Student: Which surface does this minibinder cover? The target is a TonB C-terminal domain-containing protein from the Brucella/Ochrobactrum group.

Target sequence: MKFKIIAALLIAASPALAFDAESVTNAAYKCWNIPAEAEDKPVQMSFDVVFDQRGAVRDISVTDYSPKDKHGEKVVRSASLAIERCSPYRDAEAGKFSIKMRTDLPANSPIDPFK

Starting binder, 81 residues: QREFEVDIDDNRYRIRVTLDDDGNFTIRLTDLYSKFILAAVTLDADGEITLYWQNQNMDRDDFRLFLRLVYELRERFAAQQ

Computed backbone of the complex, before any changes:
């Protein structure tokens, strides 16, 4: 009887399955000293990050990055430091989680400062 | 896609503006003292902010000046369209 078919598809993206990586990633971006060279040569990367029960970072492993050159390596190191600098993370849970970071499309803005 | 640079303070900040084929404006602020990108804003073709971030160590007054410049640049590009 109801016209609510679309709403059922949104439930499949349960927050319980998706560790709040966006919140943690946004926090890490605030500690990220992005090398200015990334303006001309964007870098994309991903990490596996291990958090303890307090949300403190216990381990960081680089799982992928592009481009695979000296520039990419430098930017990846700067992002790893950012993840450590913002530790502990209030919204993290104990465990190992995937975090993606990029220089050309930073994490989504939470608010519009002009409205 | 067009790009240009504007120096707000010829001793400190560089602004780089990129216009893509979809009409999105991305405005980046680089601190020439530290050599880091400290802030970025993306405006869509309608002038709405779709992305915004800043480094937490950026001076709050400097960031406010950056936001004012982003608004002025949006107005100038809108007037030229």
């Amino acid at each position: 009887m109801k016209f609510k078919i679309i709403a059922a598809l949104l439930i499949a993206a349960s927050p319980a399955l998706a560790f709040d990586a966006e919140s943690v990633t946004n926090a890490a971006y605030k500690c990220w000293n992005i090398p200015a060279e990334a303006e001309d040569k964007p870098v994309q990367m991903s990490f596996d990050v291990v958090f303890d029960q307090r949300g403190a970072v216990r381990d960081i492993s680089v799982t992928d990055y592009s481009p695979k050159d000296k520039h990419g390596e430098k930017v990846v190191r700067s992002a790893s430091l950012a993840i450590e600098r913002c530790s502990p993370y209030r919204d993290a849970e104990a465990g190992k989680f995937s975090i993606k970071m990029r220089t050309d499309l930073p994490a989504n803005s939470p608010i519009d400062p002009f409205k | 896609q067009r790009e240009f640079e504007v120096d707000i303070d010829d001793n400190r900040y560089r602004i780089r503006v990129t216009l893509d084929d979809d009409g999105n404006f991305t405005i980046r602020l680089t601190d020439l003292y530290s050599k880091f990108i400290l802030a970025a804003v993306t405006l869509d073709a309608d002038g709405e902010i779709t992305l915004y971030w800043q480094n937490q160590n950026m001076d709050r007054d400097d960031f406010r000046l950056f936001l004012r410049l982003v608004y002025e640049l949006r107005e100038r590009f809108a007037a030229q369209q």

Tutor: It covers two stretches of the target: a helix-loop-helix segment from Y29 to D40, and a proline-rich tail from T103 onward. The binder meets them with its strands, loops and a helix. Every structure and binding outcome here is a prediction, with no measured affinity behind it.

Student: Explain how the binder substitution R28Q changes binding.

Tutor: It is predicted to erode binding. Binder R28, on strand 3, hydrogen-bonds to the backbone of target D104. With glutamine, no reliable complex emerges; the shorter, neutral side chain may not reach that backbone.

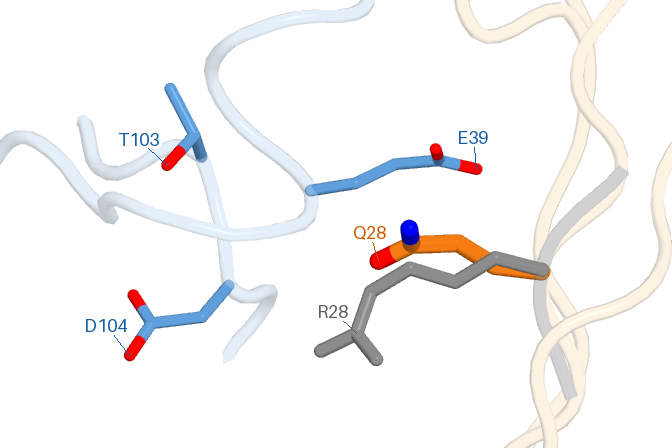
R28Q near target E39, T103 and D104, with the old side chain gray, the new one orange and target residues blue. In every panel, a dashed line is a polar contact in that particular model; only those that persist from model to model count as bonds in the text.

Student: Would R16Y tighten or loosen the grip?

Tutor: Loosen it, according to the prediction. Binder R16, on strand 2, rests against target E39 and forms salt bridges with E39 and D40. Tyrosine has no positive charge to offer this acidic pair, which may be why the candidate finds no convincing placement.

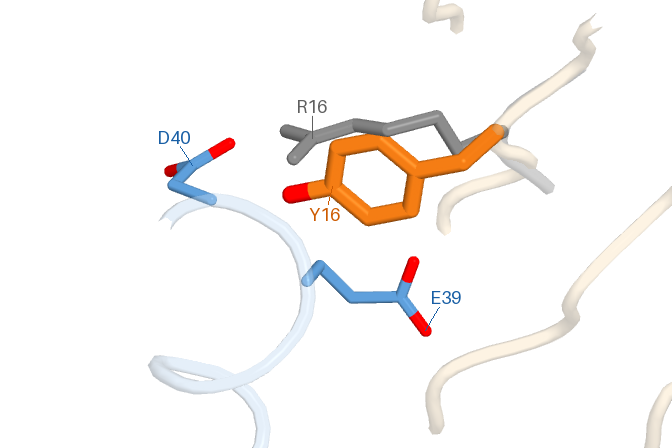
R16Y beside target E39 and D40.

Student: Can I order Q54Y without worrying about losing binding?

Tutor: No, predicted binding drops sharply. Binder Q54, on strand 5, only grazes target K30, and tyrosine leaves the pose uncertain. A bulky ring might crowd the interface, but that faint contact explains little.

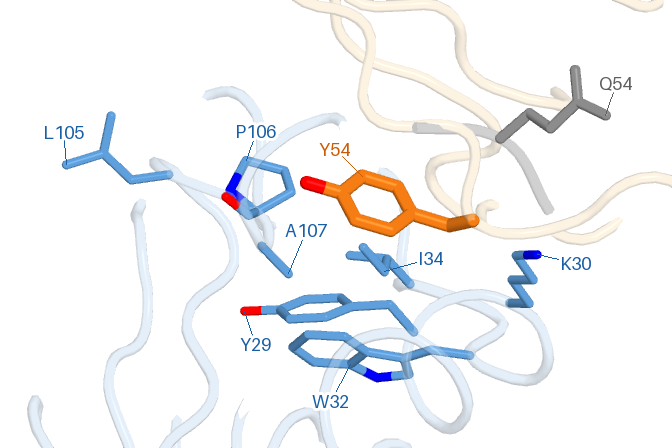
Q54Y overlaid on the earlier design's pose, with target Y29, K30, W32, I34 and L105 to A107.

Student: What does W53N do to binding?

Tutor: It is expected to erode it badly. Binder W53, also on strand 5, lies against target I34 and P106, bridging the two stretches. Small, polar asparagine presumably cannot replace that broad nonpolar surface, and no dependable pose remains.

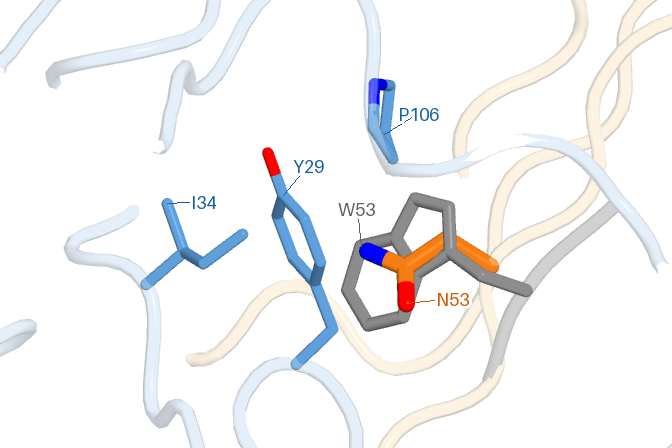
W53N overlaid on the earlier design's pose, with target Y29, I34 and P106.

Student: Does L51I make the grip tighter or looser?

Tutor: Neither, likely: the prediction is about level. Binder L51, on strand 5, touches target P106 and N108, while isoleucine makes no lasting contact. The pose shifts, and binder Y52 and W53 both gain target L105. Meanwhile binder R28 loses target D104, W53 loses P106, and L67 loses F114. These changes may roughly cancel. The starting design remains the current lead.

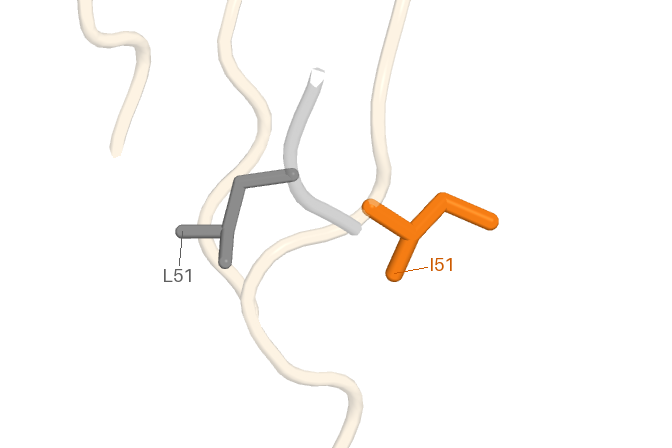
L51I with the old binder laid onto the new pose and no target residue close enough to draw.

Student: Is Y71M safe to order?

Tutor: Yes, binding is predicted to improve. Binder Y71, on helix 1, sits against target F114, whereas methionine has no consistent target contact. The contacts don't explain the gain, though a slimmer, flexible side chain might let the helix settle better. Y71M is carried forward into the current lead.

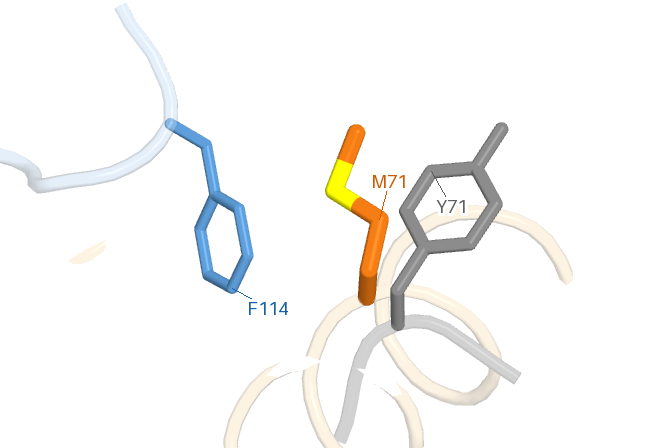
Y71M with target F114.

Student: How does W53N affect binding on this new background?

Tutor: The predicted loss is again large. In the current lead, binder W53 nestles against target Y29, I34 and P106 and hydrogen-bonds to the Y29 backbone. Asparagine gives no credible complex. It can donate a hydrogen bond too, but probably lacks the indole's reach and bulk.

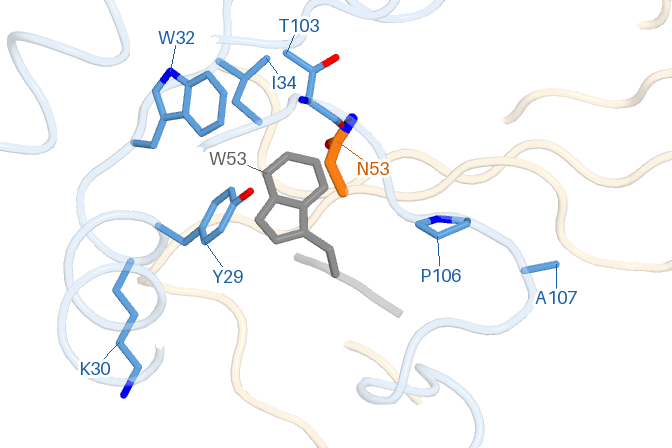
W53N among target Y29, K30, W32, I34, T103, P106 and A107.

Student: Would T18R strengthen or weaken the hold?

Tutor: Weaken it, in the model. Binder T18, on strand 2, has no regular target contact, and with arginine the docking becomes uncertain. No lost contact accounts for that. Threonine suits strands, so the cost may lie within the binder.

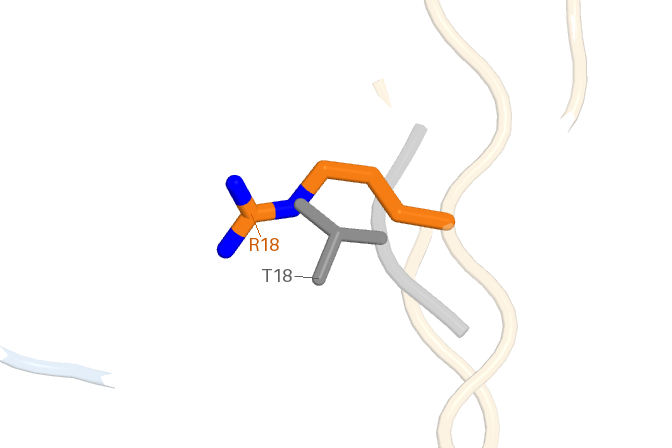
T18R, with no target residue close enough to draw.

Student: Could I order L67V and keep binding?

Tutor: No, predicted binding drops. Binder L67, on helix 1, touches target P113 and F114, while valine keeps only F114. Valine is shorter and branches at the beta carbon, which helices tolerate poorly; either could matter.

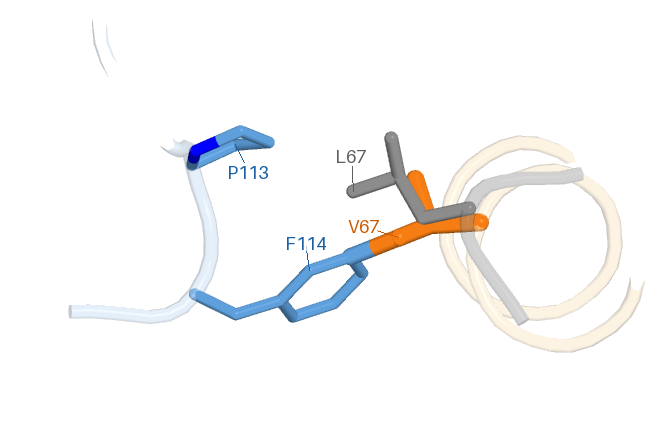
L67V beside target P113 and F114.

Student: Briefly, what does F36I do?

Tutor: It lowers predicted binding. Binder F36, on strand 4, covers target N33 and I34, and isoleucine retains both. The contacts change farther away: binder T50 gains target P110, and binder L51 trades target P106 and N108 for P113 and a backbone hydrogen bond with I111. Binder Y52 loses target P113. The smaller side chain may support a less favorable arrangement of the tail.

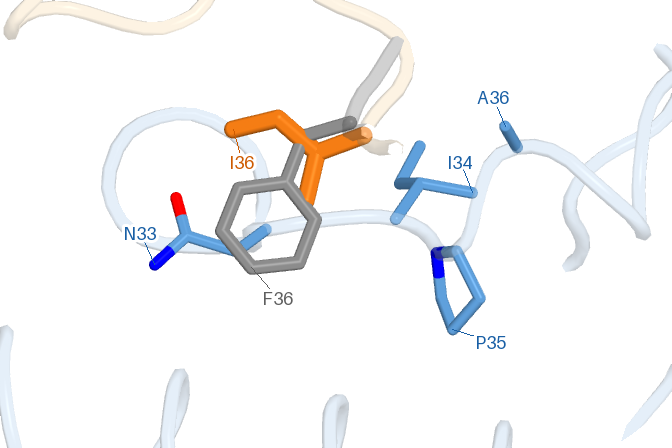
F36I alongside target N33, I34, P35 and A36.

Student: Tighter or looser with Q56M?

Tutor: Looser, by the prediction. Binder Q56, in a loop, leans on target K30 and shares a backbone hydrogen bond with it. Methionine could make that same bond, yet yields no trustworthy pose. Perhaps the polar amide suits this loop better.

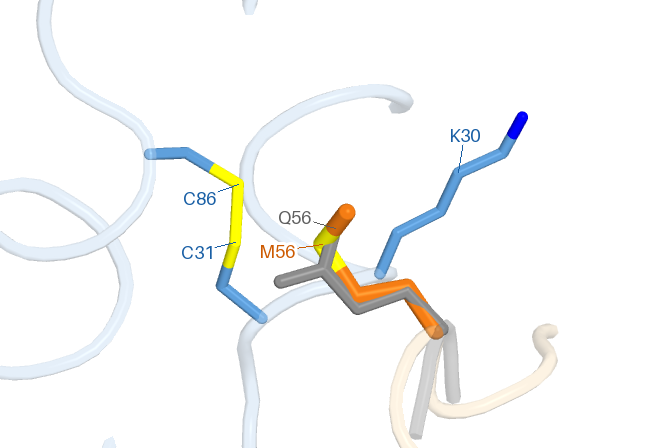
Q56M near target K30, C31 and C86.

Student: Can I order F36S without risking binding?

Tutor: No, expect a steep drop. Serine removes the binder ring that covers target N33 and I34, and the complex is no longer well defined. Since isoleucine costs less, nonpolar bulk seems to matter here, with phenylalanine the best of the three.

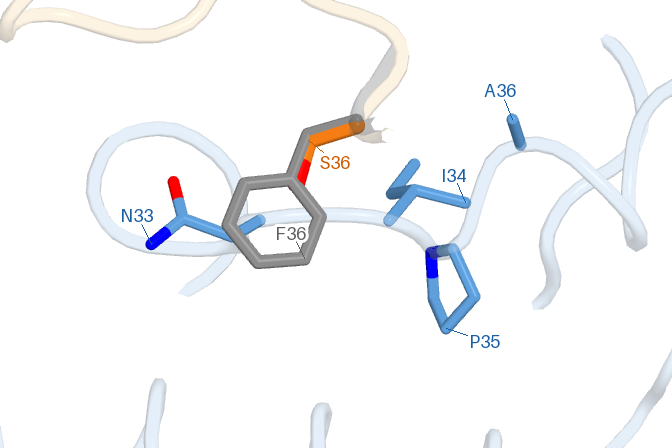
F36S alongside target N33, I34, P35 and A36.

Student: Explain the effect of R74Y.

Tutor: It severely erodes predicted binding. Binder R74, on helix 1, has no persistent target contact in the current lead, yet tyrosine gives no reliable pose. The contacts leave this unexplained, although a positive charge could be useful near the tail's acidic D112.

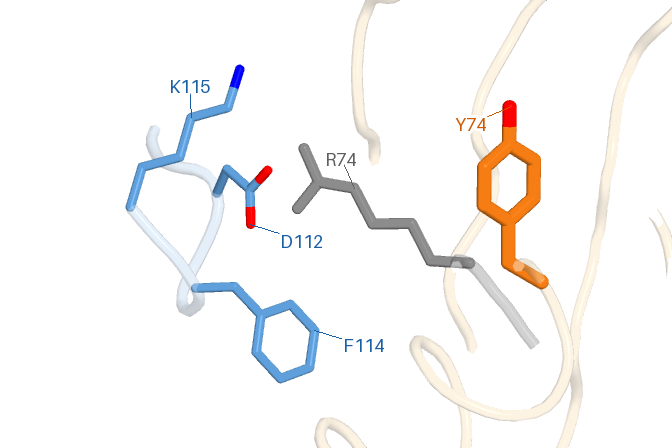
R74Y overlaid on the earlier design's pose, with target D112, F114 and K115.

Student: With Y71M in place, would R28Q tighten or loosen the grip?

Tutor: Loosen it greatly, the prediction says. Binder R28 still hydrogen-bonds to the backbone of target D104, and glutamine again leaves the placement unresolved. Arginine's length or charge appears useful on both backgrounds.

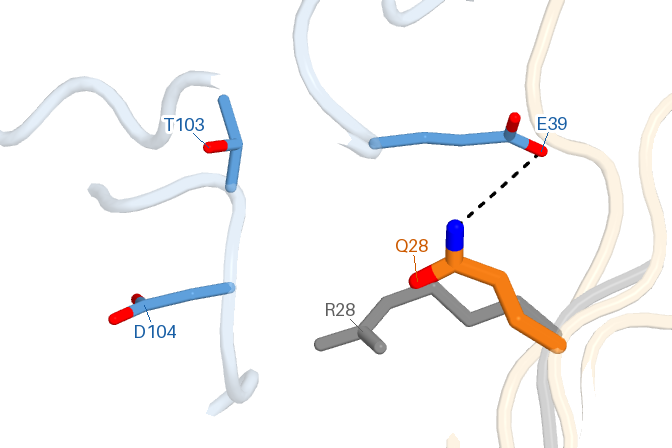
R28Q near target E39, T103 and D104.

Student: Can I order L67I with no loss of binding?

Tutor: No, binding is expected to fall. Like valine, isoleucine at this binder position keeps target F114 and loses P113. It is as large as leucine, so shape looks more important than size.

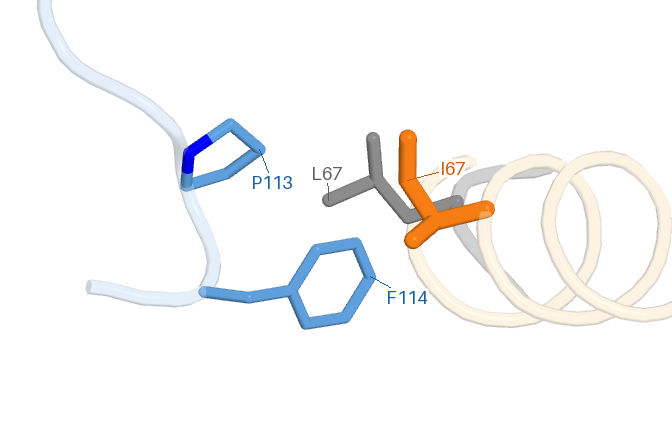
L67I beside target P113 and F114.

Student: How does W53E change binding?

Tutor: It causes a large predicted loss, with no convincing complex. Glutamate cannot donate binder W53's hydrogen bond to the target Y29 backbone, and it would put a charge against target Y29, I34 and P106. As with asparagine, the missing aromatic surface is a likely cause.

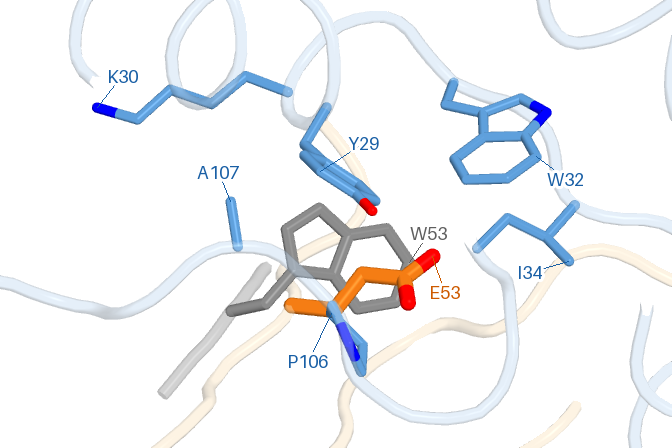
W53E overlaid on the earlier design's pose, with target Y29, K30, W32, I34, P106 and A107.

Student: Would L67K tighten or loosen the grip?

Tutor: Tighten it substantially, in the prediction, so it joins the current lead. Binder K67 keeps target F114 and loses P113, just as valine and isoleucine do, so losing P113 cannot by itself explain their decline. Lysine suits helices, has no beta branch, and can lay its hydrocarbon stem against a ring.

The tail's contacts also change. Binder I49 gains target P110, and binder T50 and Y52 gain backbone hydrogen bonds with target N108. These may outweigh the losses: binder R14's salt bridge to target E39, R28's bond to D104, and L51's contact with P106.

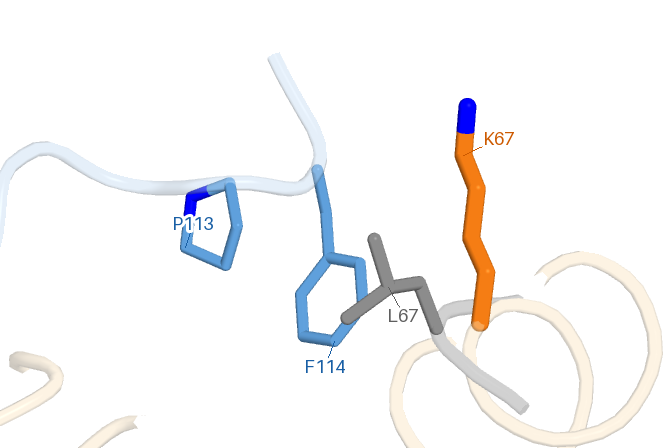
L67K beside target P113 and F114.

Student: Which design comes out best overall?

Tutor: The one carrying L67K/Y71M, with a confidently modelled interface and far better predicted binding than the start.

Its sequence: QREFEVDIDDNRYRIRVTLDDDGNFTIRLTDLYSKFILAAVTLDADGEITLYWQNQNMDRDDFRLFKRLVMELRERFAAQQ

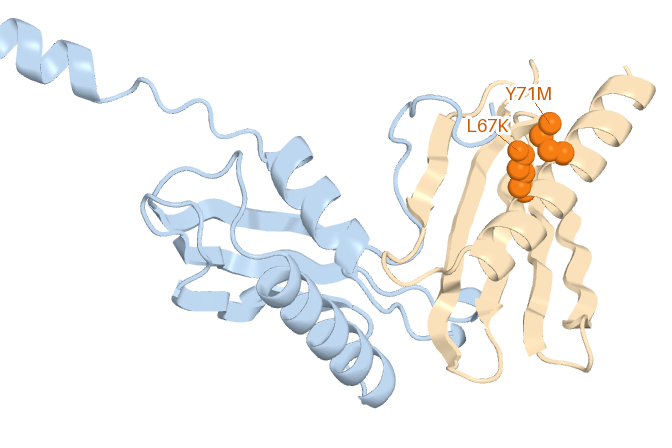
The whole final complex, with the target pale blue, the binder pale orange and side chains that differ from the start as orange spheres.

Student: So what does this target want from a binder?

Tutor: The predictions favor large aromatics at the helix-loop-helix segment: binder W53 against target Y29, I34 and L105, and binder F36 against target N33. Binder K35, I37, N55 and Q56 line that segment with hydrogen bonds involving its backbone, and glutamine is preferred to methionine at 56. The acidic target E39 and D40 suit binder R16's positive charge, with binder T30 hydrogen-bonding to E39.

At the tail, the favored design pairs binder T50's backbone with target N108 and S109, while binder I49 and Y52 cover target P110 and F114. Binder F63, F66, K67 and V70 also surround F114, and binder R74 now forms a salt bridge with target D112. Lysine is favored at binder position 67 and methionine at 71, though only the lysine is seen touching the target.

The predictions argue against small or polar replacements for binder W53 and F36, beta-branched residues at 67, tyrosine at 16, 54 or 74, and arginine at 18. They also favor keeping binder R28, although glutamine there is untested in the final design, where the bond to target D104 is gone.